Target, a DUF4440 domain-containing protein from Alphaproteobacteria: MDDDRVWSFEKSLWTGDPDHYRELVDDECLMALPQPPYVFGGAQAIEAVANTPRWSGVEFDDGRIARPQEGLIVIAYSVKASRGEETYEAHCTSTYRRLSHEEWRVVQHQQTPRILAPVVDEKR

Starting minibinder, 65 residues: SREEERAAELAEALRLYREVKEEIERRGLEENPEARAYLRALERHIREGKYYAFMLTYALWKASQ

Modelled complex:
Amino acid sequence: MDDDRVWSFEKSLWTGDPDHYRELVDDECLMALPQPPYVFGGAQAIEAVANTPRWSGVEFDDGRIARPQEGLIVIAYSVKASRGEETYEAHCTSTYRRLSHEEWRVVQHQQTPRILAPVVDEKR
Amino acid sequence: SREEERAAELAEALRLYREVKEEIERRGLEENPEARAYLRALERHIREGKYYAFMLTYALWKASQ
């Protein structure tokens, strides 16, 4: 799977509908996100997407791809996501494995949200 | 209008939050750490106006029941 396809697959995790998730998410997928239950499997992710509004815009920055062995792709990136005035920023990783010929699945995803410490005075 | 949309999202979030809270009480889980974490997260998302984060947390609650 070439680099452009990897980034397209990753973006679809943010904007894709539930049927797309069922096709992309591996049976053994594990995810860690910043809200409860924090750690969960692919089946829970697929079900949750069915009941969650989708991001309308996403931008990736500082993307990196590693191919530590054949059939395994690891990526890391920064994301800015938006839905109307609602925004979200995080640093993320995903891992993809090849099941067969041209079939790839996400097996790991993690988001570390941008730390928003209370700021009393930004002009200090 | 944009103001009407945000009011509708807040009303829906408050309704769903009460549903989760009532279910936790019905099941006797008020002191369960995981259930409390869900409630605190839902409350924070309402307070911060983060409707996507609210709906994702709610959806994960439903998927975990």

The binder's third helix covers most of the site, with Tyr51 and Tyr52 against target Pro53, and Leu60 against target Pro37, Phe40 and Ala48. Its second helix meets the target loop around Pro36, and its first forms salt bridges with target Arg83 and Glu85. All structures and changes in binding are predictions, not measurements. Each variant is built on the running best, initially the starting design, and residues are the binder's unless assigned to the target.

Problem: Does Arg2 to Lys with Tyr52 to Gln strengthen the binder's hold?

Solution: No, predicted binding gets much weaker. Tyr52 lies against target Thr52, Pro53 and Trp55 and hydrogen-bonds to that tryptophan, while Arg2 only grazes the target. The variant cannot be placed reliably, and neither substitution can be blamed alone.

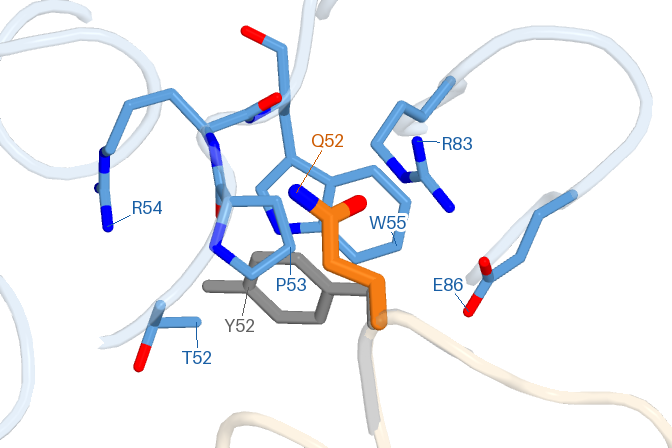
Tyr52 (gray) to Gln (orange), overlaid on the earlier pose, with target residues including Pro53 and Trp55 in blue. Here and below, any dashes link polar atoms that lie close in one sampled model; the text follows the consensus of the predictions, so the two can differ.

Problem: If I introduce Lys50 to Tyr and Ala59 to Tyr, does binding go down?

Solution: Yes, it is predicted to drop sharply. Ala59 sits against target Ala48 and Asn51, where a bulky ring may not fit, but the loop residue Lys50 changes too, and no dependable complex emerges.

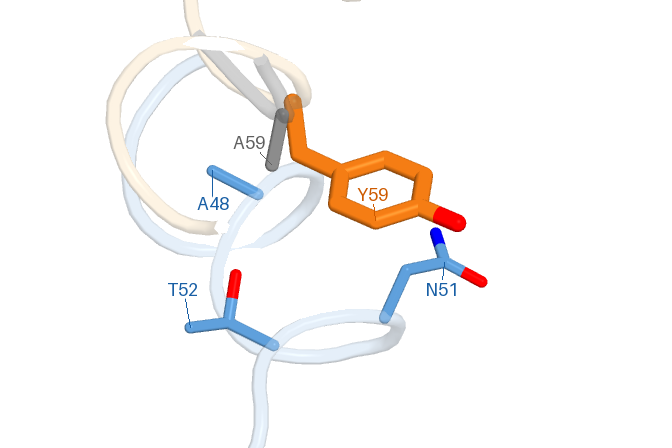
Ala59 to Tyr beside target Ala48, Asn51 and Thr52.

Problem: Is Ala37 to Lys with Leu56 to Phe likely to gain or lose affinity?

Solution: It is predicted to lose a great deal. Ala37 skims target Pro36 and Tyr38, and Leu56 rests on target Gln35. Both replacements are larger, but their contacts are too uncertain to explain the loss.

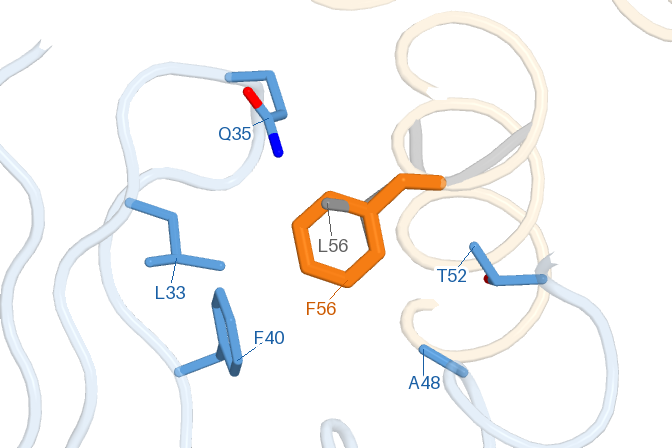
Leu56 to Phe, overlaid on the earlier pose, near target Leu33, Gln35 and Phe40.

Problem: Tighter or looser binding after Lys50 to Ala?

Solution: Much looser, by prediction, with no clear binding arrangement. Lys50 only brushes target Glu86 and Thr87, yet its positive charge may complement the glutamate, or it may support the binder's own loop.

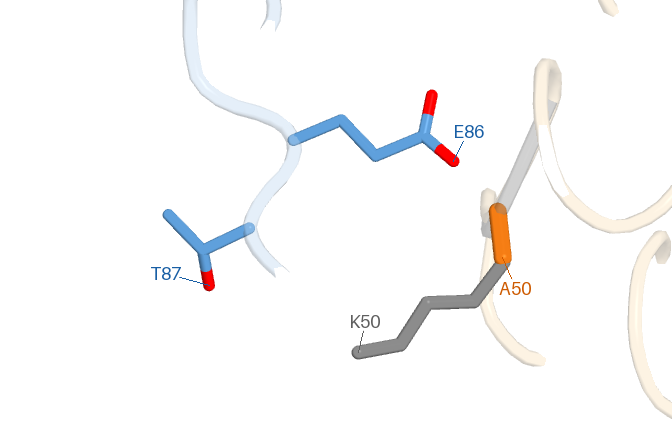
Lys50 to Ala, overlaid on the earlier pose, near target Glu86 and Thr87.

Problem: How does Ala37 to Glu stack up against the running best?

Solution: Ahead in predicted binding, so it becomes the running best. Where alanine hardly reaches target Tyr38, glutamate extends from the second helix to lie against it and form a hydrogen bond, which probably explains the gain.

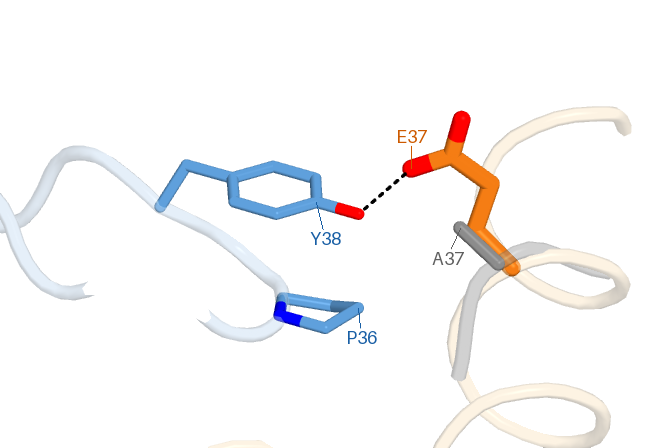
Ala37 to Glu beside target Pro36 and Tyr38.

Problem: Does Lys50 to Asn with Tyr51 to Phe retain less affinity than the running best?

Solution: Yes, far less is predicted, and the variant's placement is uncertain. Phenylalanine keeps the ring that Tyr51 sets against target Pro53. Losing Lys50 is the likelier cause, given the alanine result, though this pair cannot prove it.

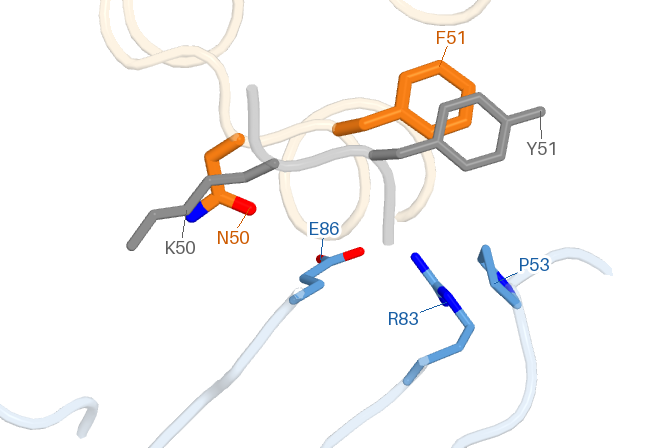
Tyr51 to Phe and Lys50 to Asn near target Pro53, Arg83 and Glu86.

Problem: Does Tyr52 to Gln with Ser64 to Thr strengthen binding?

Solution: Yes, predicted binding strengthens greatly, and both are carried forward. Gln52 keeps tyrosine's packing partners but hydrogen-bonds to the target's Pro53 backbone instead of its Trp55. Thr64, one methyl larger than serine, settles against target Gln44, and Lys50 now rests on target Glu86. Neither substitution earns sole credit, and Gln52's earlier loss alongside Lys2 suggests that context matters.

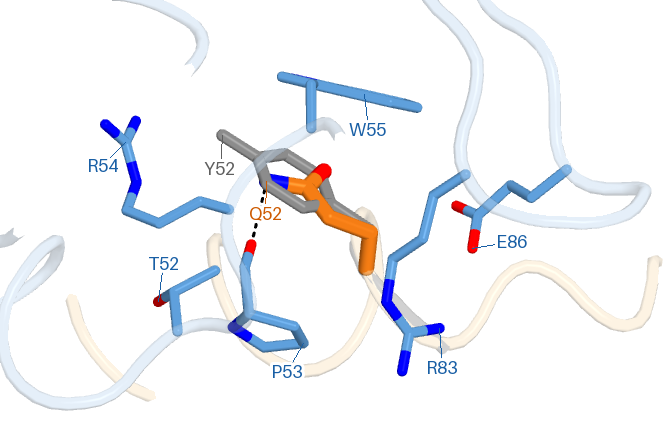
Tyr52 to Gln among target Thr52, Pro53, Trp55 and Arg83.

Problem: If I introduce Tyr51 to His and Leu56 to Met, does binding go down?

Solution: No, it is predicted to hold steady, and the running best stays. Met56 reaches target Thr52, which also gains a backbone hydrogen bond with Met55. However, His51 loses the packing against target Pro53, and Glu37 that against target Tyr38, so the effects may cancel.

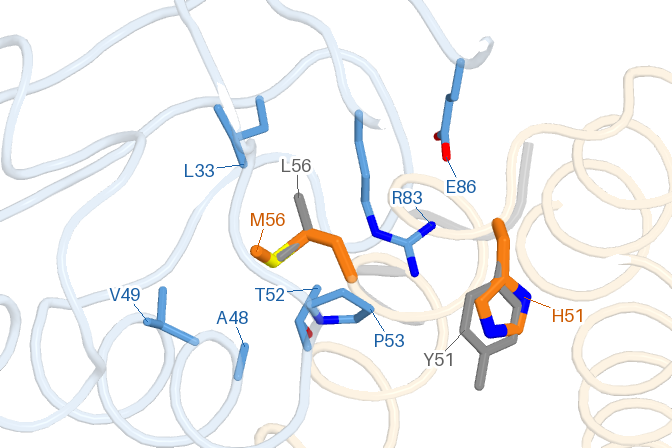
Tyr51 to His and Leu56 to Met near target Leu33, Thr52 and Pro53.

Problem: Is His45 to Ser with Met55 to Ser likely to gain or lose affinity?

Solution: A large loss is expected. Ser55 still meets target Thr52 and Pro53, but Ser45 gives up histidine's contact with target Gln35, and Glu37 no longer lies against target Tyr38. Small polar serines may leave the interface underfilled.

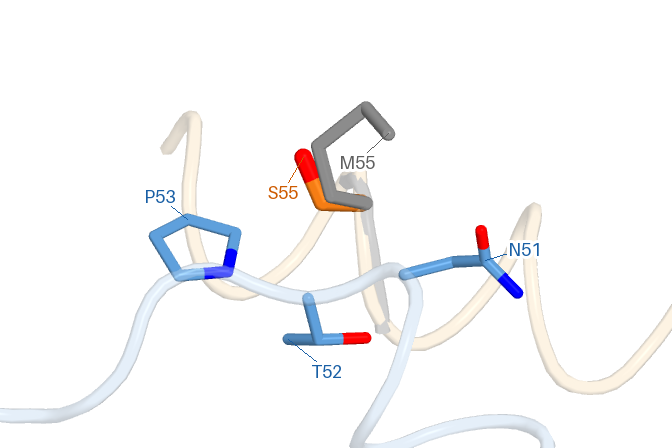
Met55 to Ser beside target Asn51, Thr52 and Pro53.

Problem: Tighter or looser after Thr57 to Ser?

Solution: Far looser in the prediction. Both residues only graze target Gln35 and Pro36, and Leu56 even gains packing against target Thr52, so the contacts do not explain it. Threonine's methyl may support the binder's own fold.

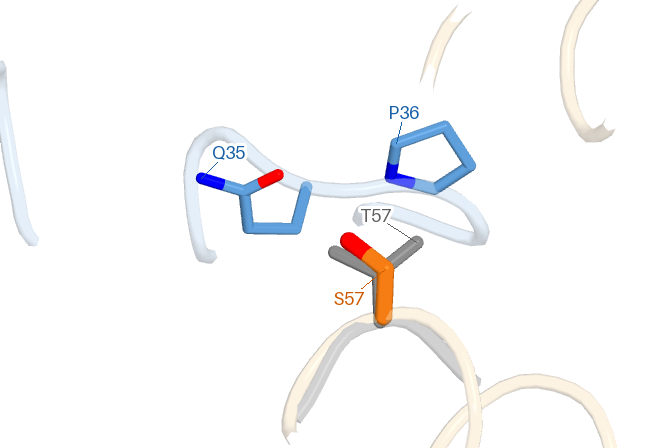
Thr57 to Ser near target Gln35 and Pro36.

Problem: How does Tyr38 to Leu with Leu60 to Lys compare with the running best?

Solution: Far behind in predicted binding, with no trustworthy arrangement. The binder's Tyr38 covers target Pro36, and Leu60 occupies the nonpolar patch of target Pro37, Phe40 and Ala48. Burying a charge there is probably costly, though losing the ring may also contribute.

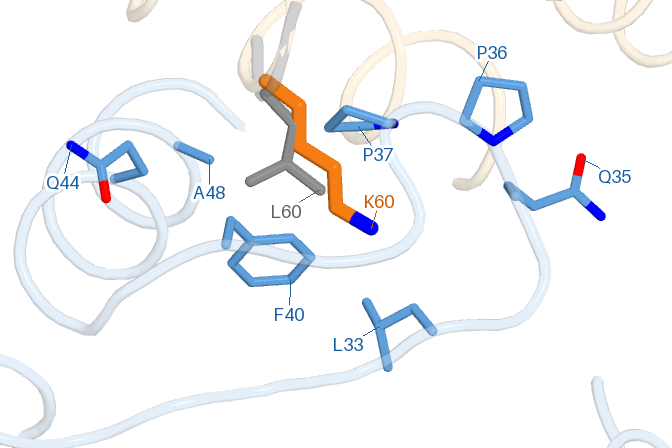
Leu60 to Lys, overlaid on the earlier pose, near target Pro37, Phe40 and Ala48.

Problem: Does Arg47 to Asn with Gln52 to Val retain less affinity?

Solution: No, predicted affinity is about the same, and neither is kept. Position 47 makes no lasting target contact. Val52 loses the hydrogen bond to target Pro53 but fits against target Trp55, Arg83 and Glu86, suggesting that bond is dispensable.

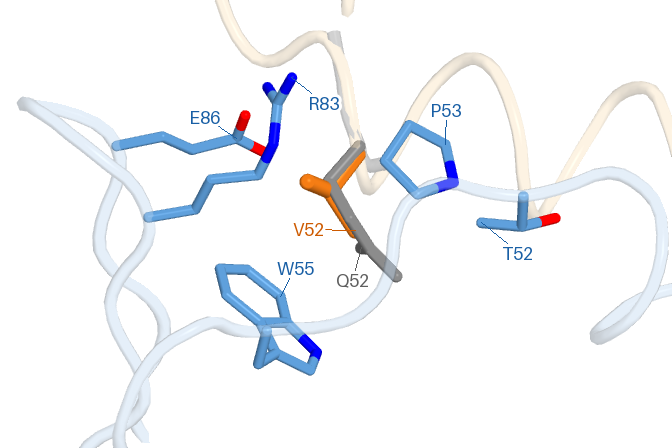
Gln52 to Val among target Pro53, Trp55, Arg83 and Glu86.

Problem: Does Gln52 to Met with Ala59 to Val strengthen the hold?

Solution: No, modelled binding gets much weaker. Met52 lacks the hydrogen bond to target Pro53, but so does the tolerated valine. Val59 adds contact with target Asn51 and Thr52 while Thr64 loses target Gln44, so branching at 59 may displace the helix end, although that substitution is not isolated.

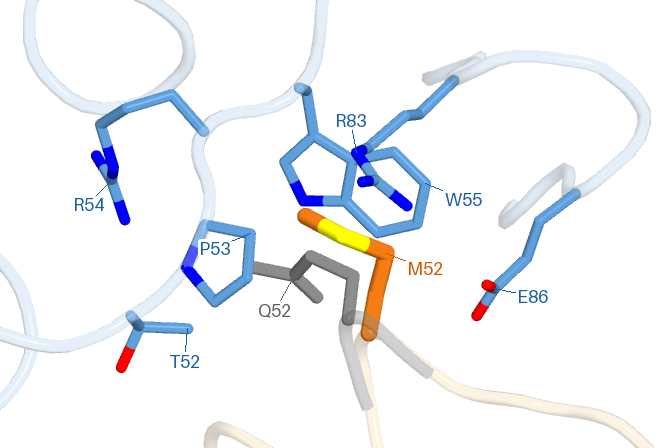
Gln52 to Met among target Pro53, Arg54, Trp55 and Arg83.

Problem: If I introduce Arg2 to Tyr and Leu60 to Val, does binding go down?

Solution: Yes, a steep drop is predicted, and the binder cannot be placed with confidence. Arg2 has no stable target contact here, so suspicion falls on valine, which may be too short for target Pro37, Phe40 and Ala48.

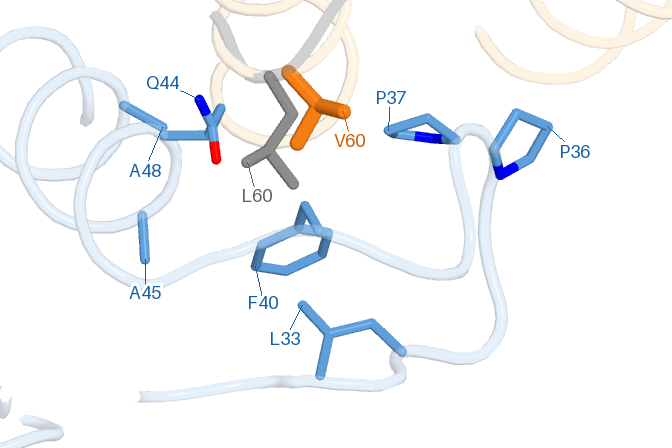
Leu60 to Val, overlaid on the earlier pose, near target Pro37, Phe40 and Ala48.

Problem: Is Glu34 to Leu with Leu56 to Phe likely to gain or lose affinity?

Solution: A gain is expected, and both join the running best. Leu34 finds target Pro37, where glutamate makes no consistent contact. Phe56 presses against target Leu33, Gln35, Ala48 and Thr52, a surface that Leu56 only skims. Either may help by burying nonpolar surface, and Phe56's earlier loss may reflect its partner Lys37 or the different background.

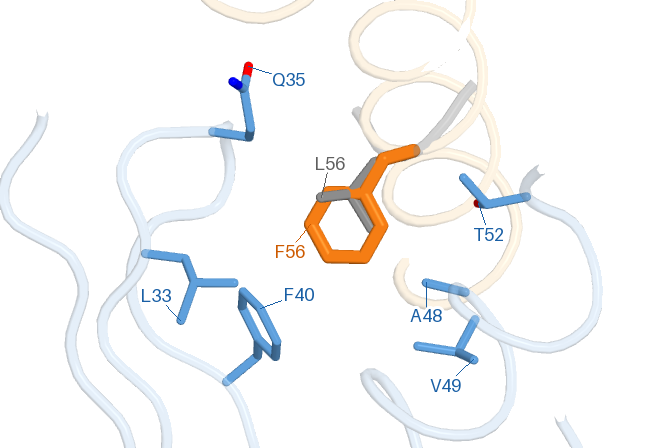
Leu56 to Phe among target Leu33, Gln35, Ala48 and Thr52.

Problem: Tighter or looser after Tyr51 to Phe and Ala59 to Asn?

Solution: Neither, by prediction, so the running best stands. Phe51 preserves the contacts with target Pro53 and Glu86, suggesting the hydroxyl is unnecessary. Asn59 adds hydrogen bonds to the target's Asn51 backbone and Thr52, perhaps only repaying the cost of shedding water.

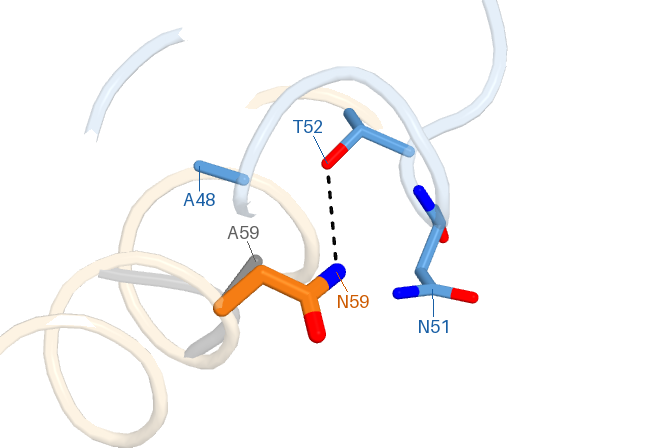
Ala59 to Asn beside target Ala48, Asn51 and Thr52.

Problem: How does Asn32 to Asp stack up against the running best?

Solution: Roughly level in predicted binding, and it is not kept. Neither residue at this loop position stays in touch with the target, so the added charge probably matters little.

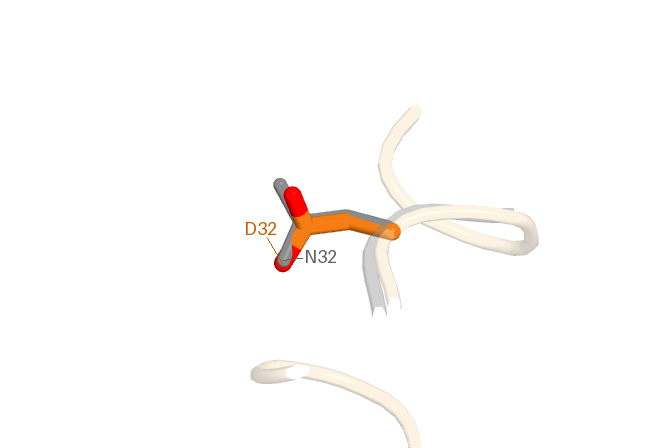
Asn32 to Asp, with no target residue near enough to draw.

Problem: Does Glu37 to Lys with Leu60 to Met retain less affinity?

Solution: Yes, far less is predicted. Met60 keeps leucine's partners and adds target Gln44, whereas Lys37 loses both the hydrogen bond and the packing with target Tyr38. That makes lysine the likelier cause, though the two change together.

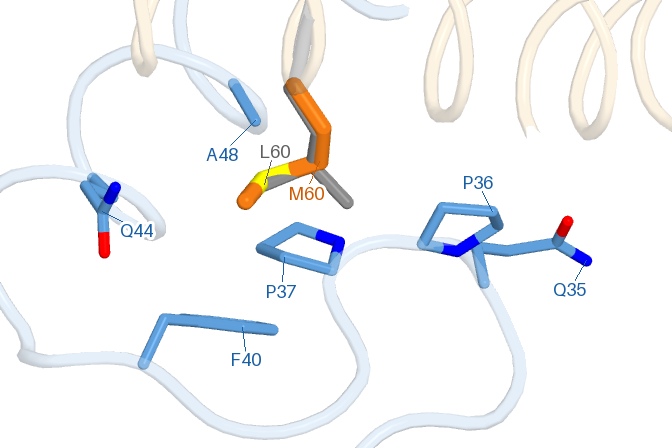
Leu60 to Met among target Pro37, Phe40, Gln44 and Ala48.

The overall best carries Glu34 to Leu, Ala37 to Glu, Tyr52 to Gln, Leu56 to Phe and Ser64 to Thr. Its interface is confidently modelled, and it is predicted to bind far better than the start.

Final sequence: SREEERAAELAEALRLYREVKEEIERRGLEENPLAREYLRALERHIREGKYQAFMFTYALWKATQ

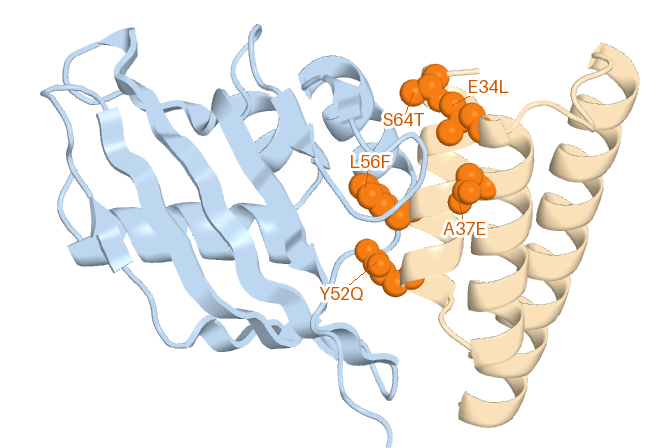
The final complex, with the target pale blue, the binder pale orange and the substituted side chains as orange spheres.

Along the target's loop from Gln35 to Tyr38, the predictions favor glutamate at binder position 37, the only gain traced to a single substitution. They also favor keeping His45 and Thr57, which both hydrogen-bond to target Gln35 in the final design. The neighboring nonpolar surface suits Leu60 and, as a pair, Leu34 and Phe56.

Near target Pro53 and Glu86, they favor Lys50, an aromatic ring at 51 and Gln52, which arrives with Thr64 at the helix's far end, although valine at 52 appears tolerable. Position 59 suits alanine or asparagine. The predictions argue against replacing Lys50 or trimming Thr57 to serine and, from paired substitutions only, against lysine at 37, serines at 45 and 55, tyrosine or valine at 59, and a charged or shorter side chain at 60.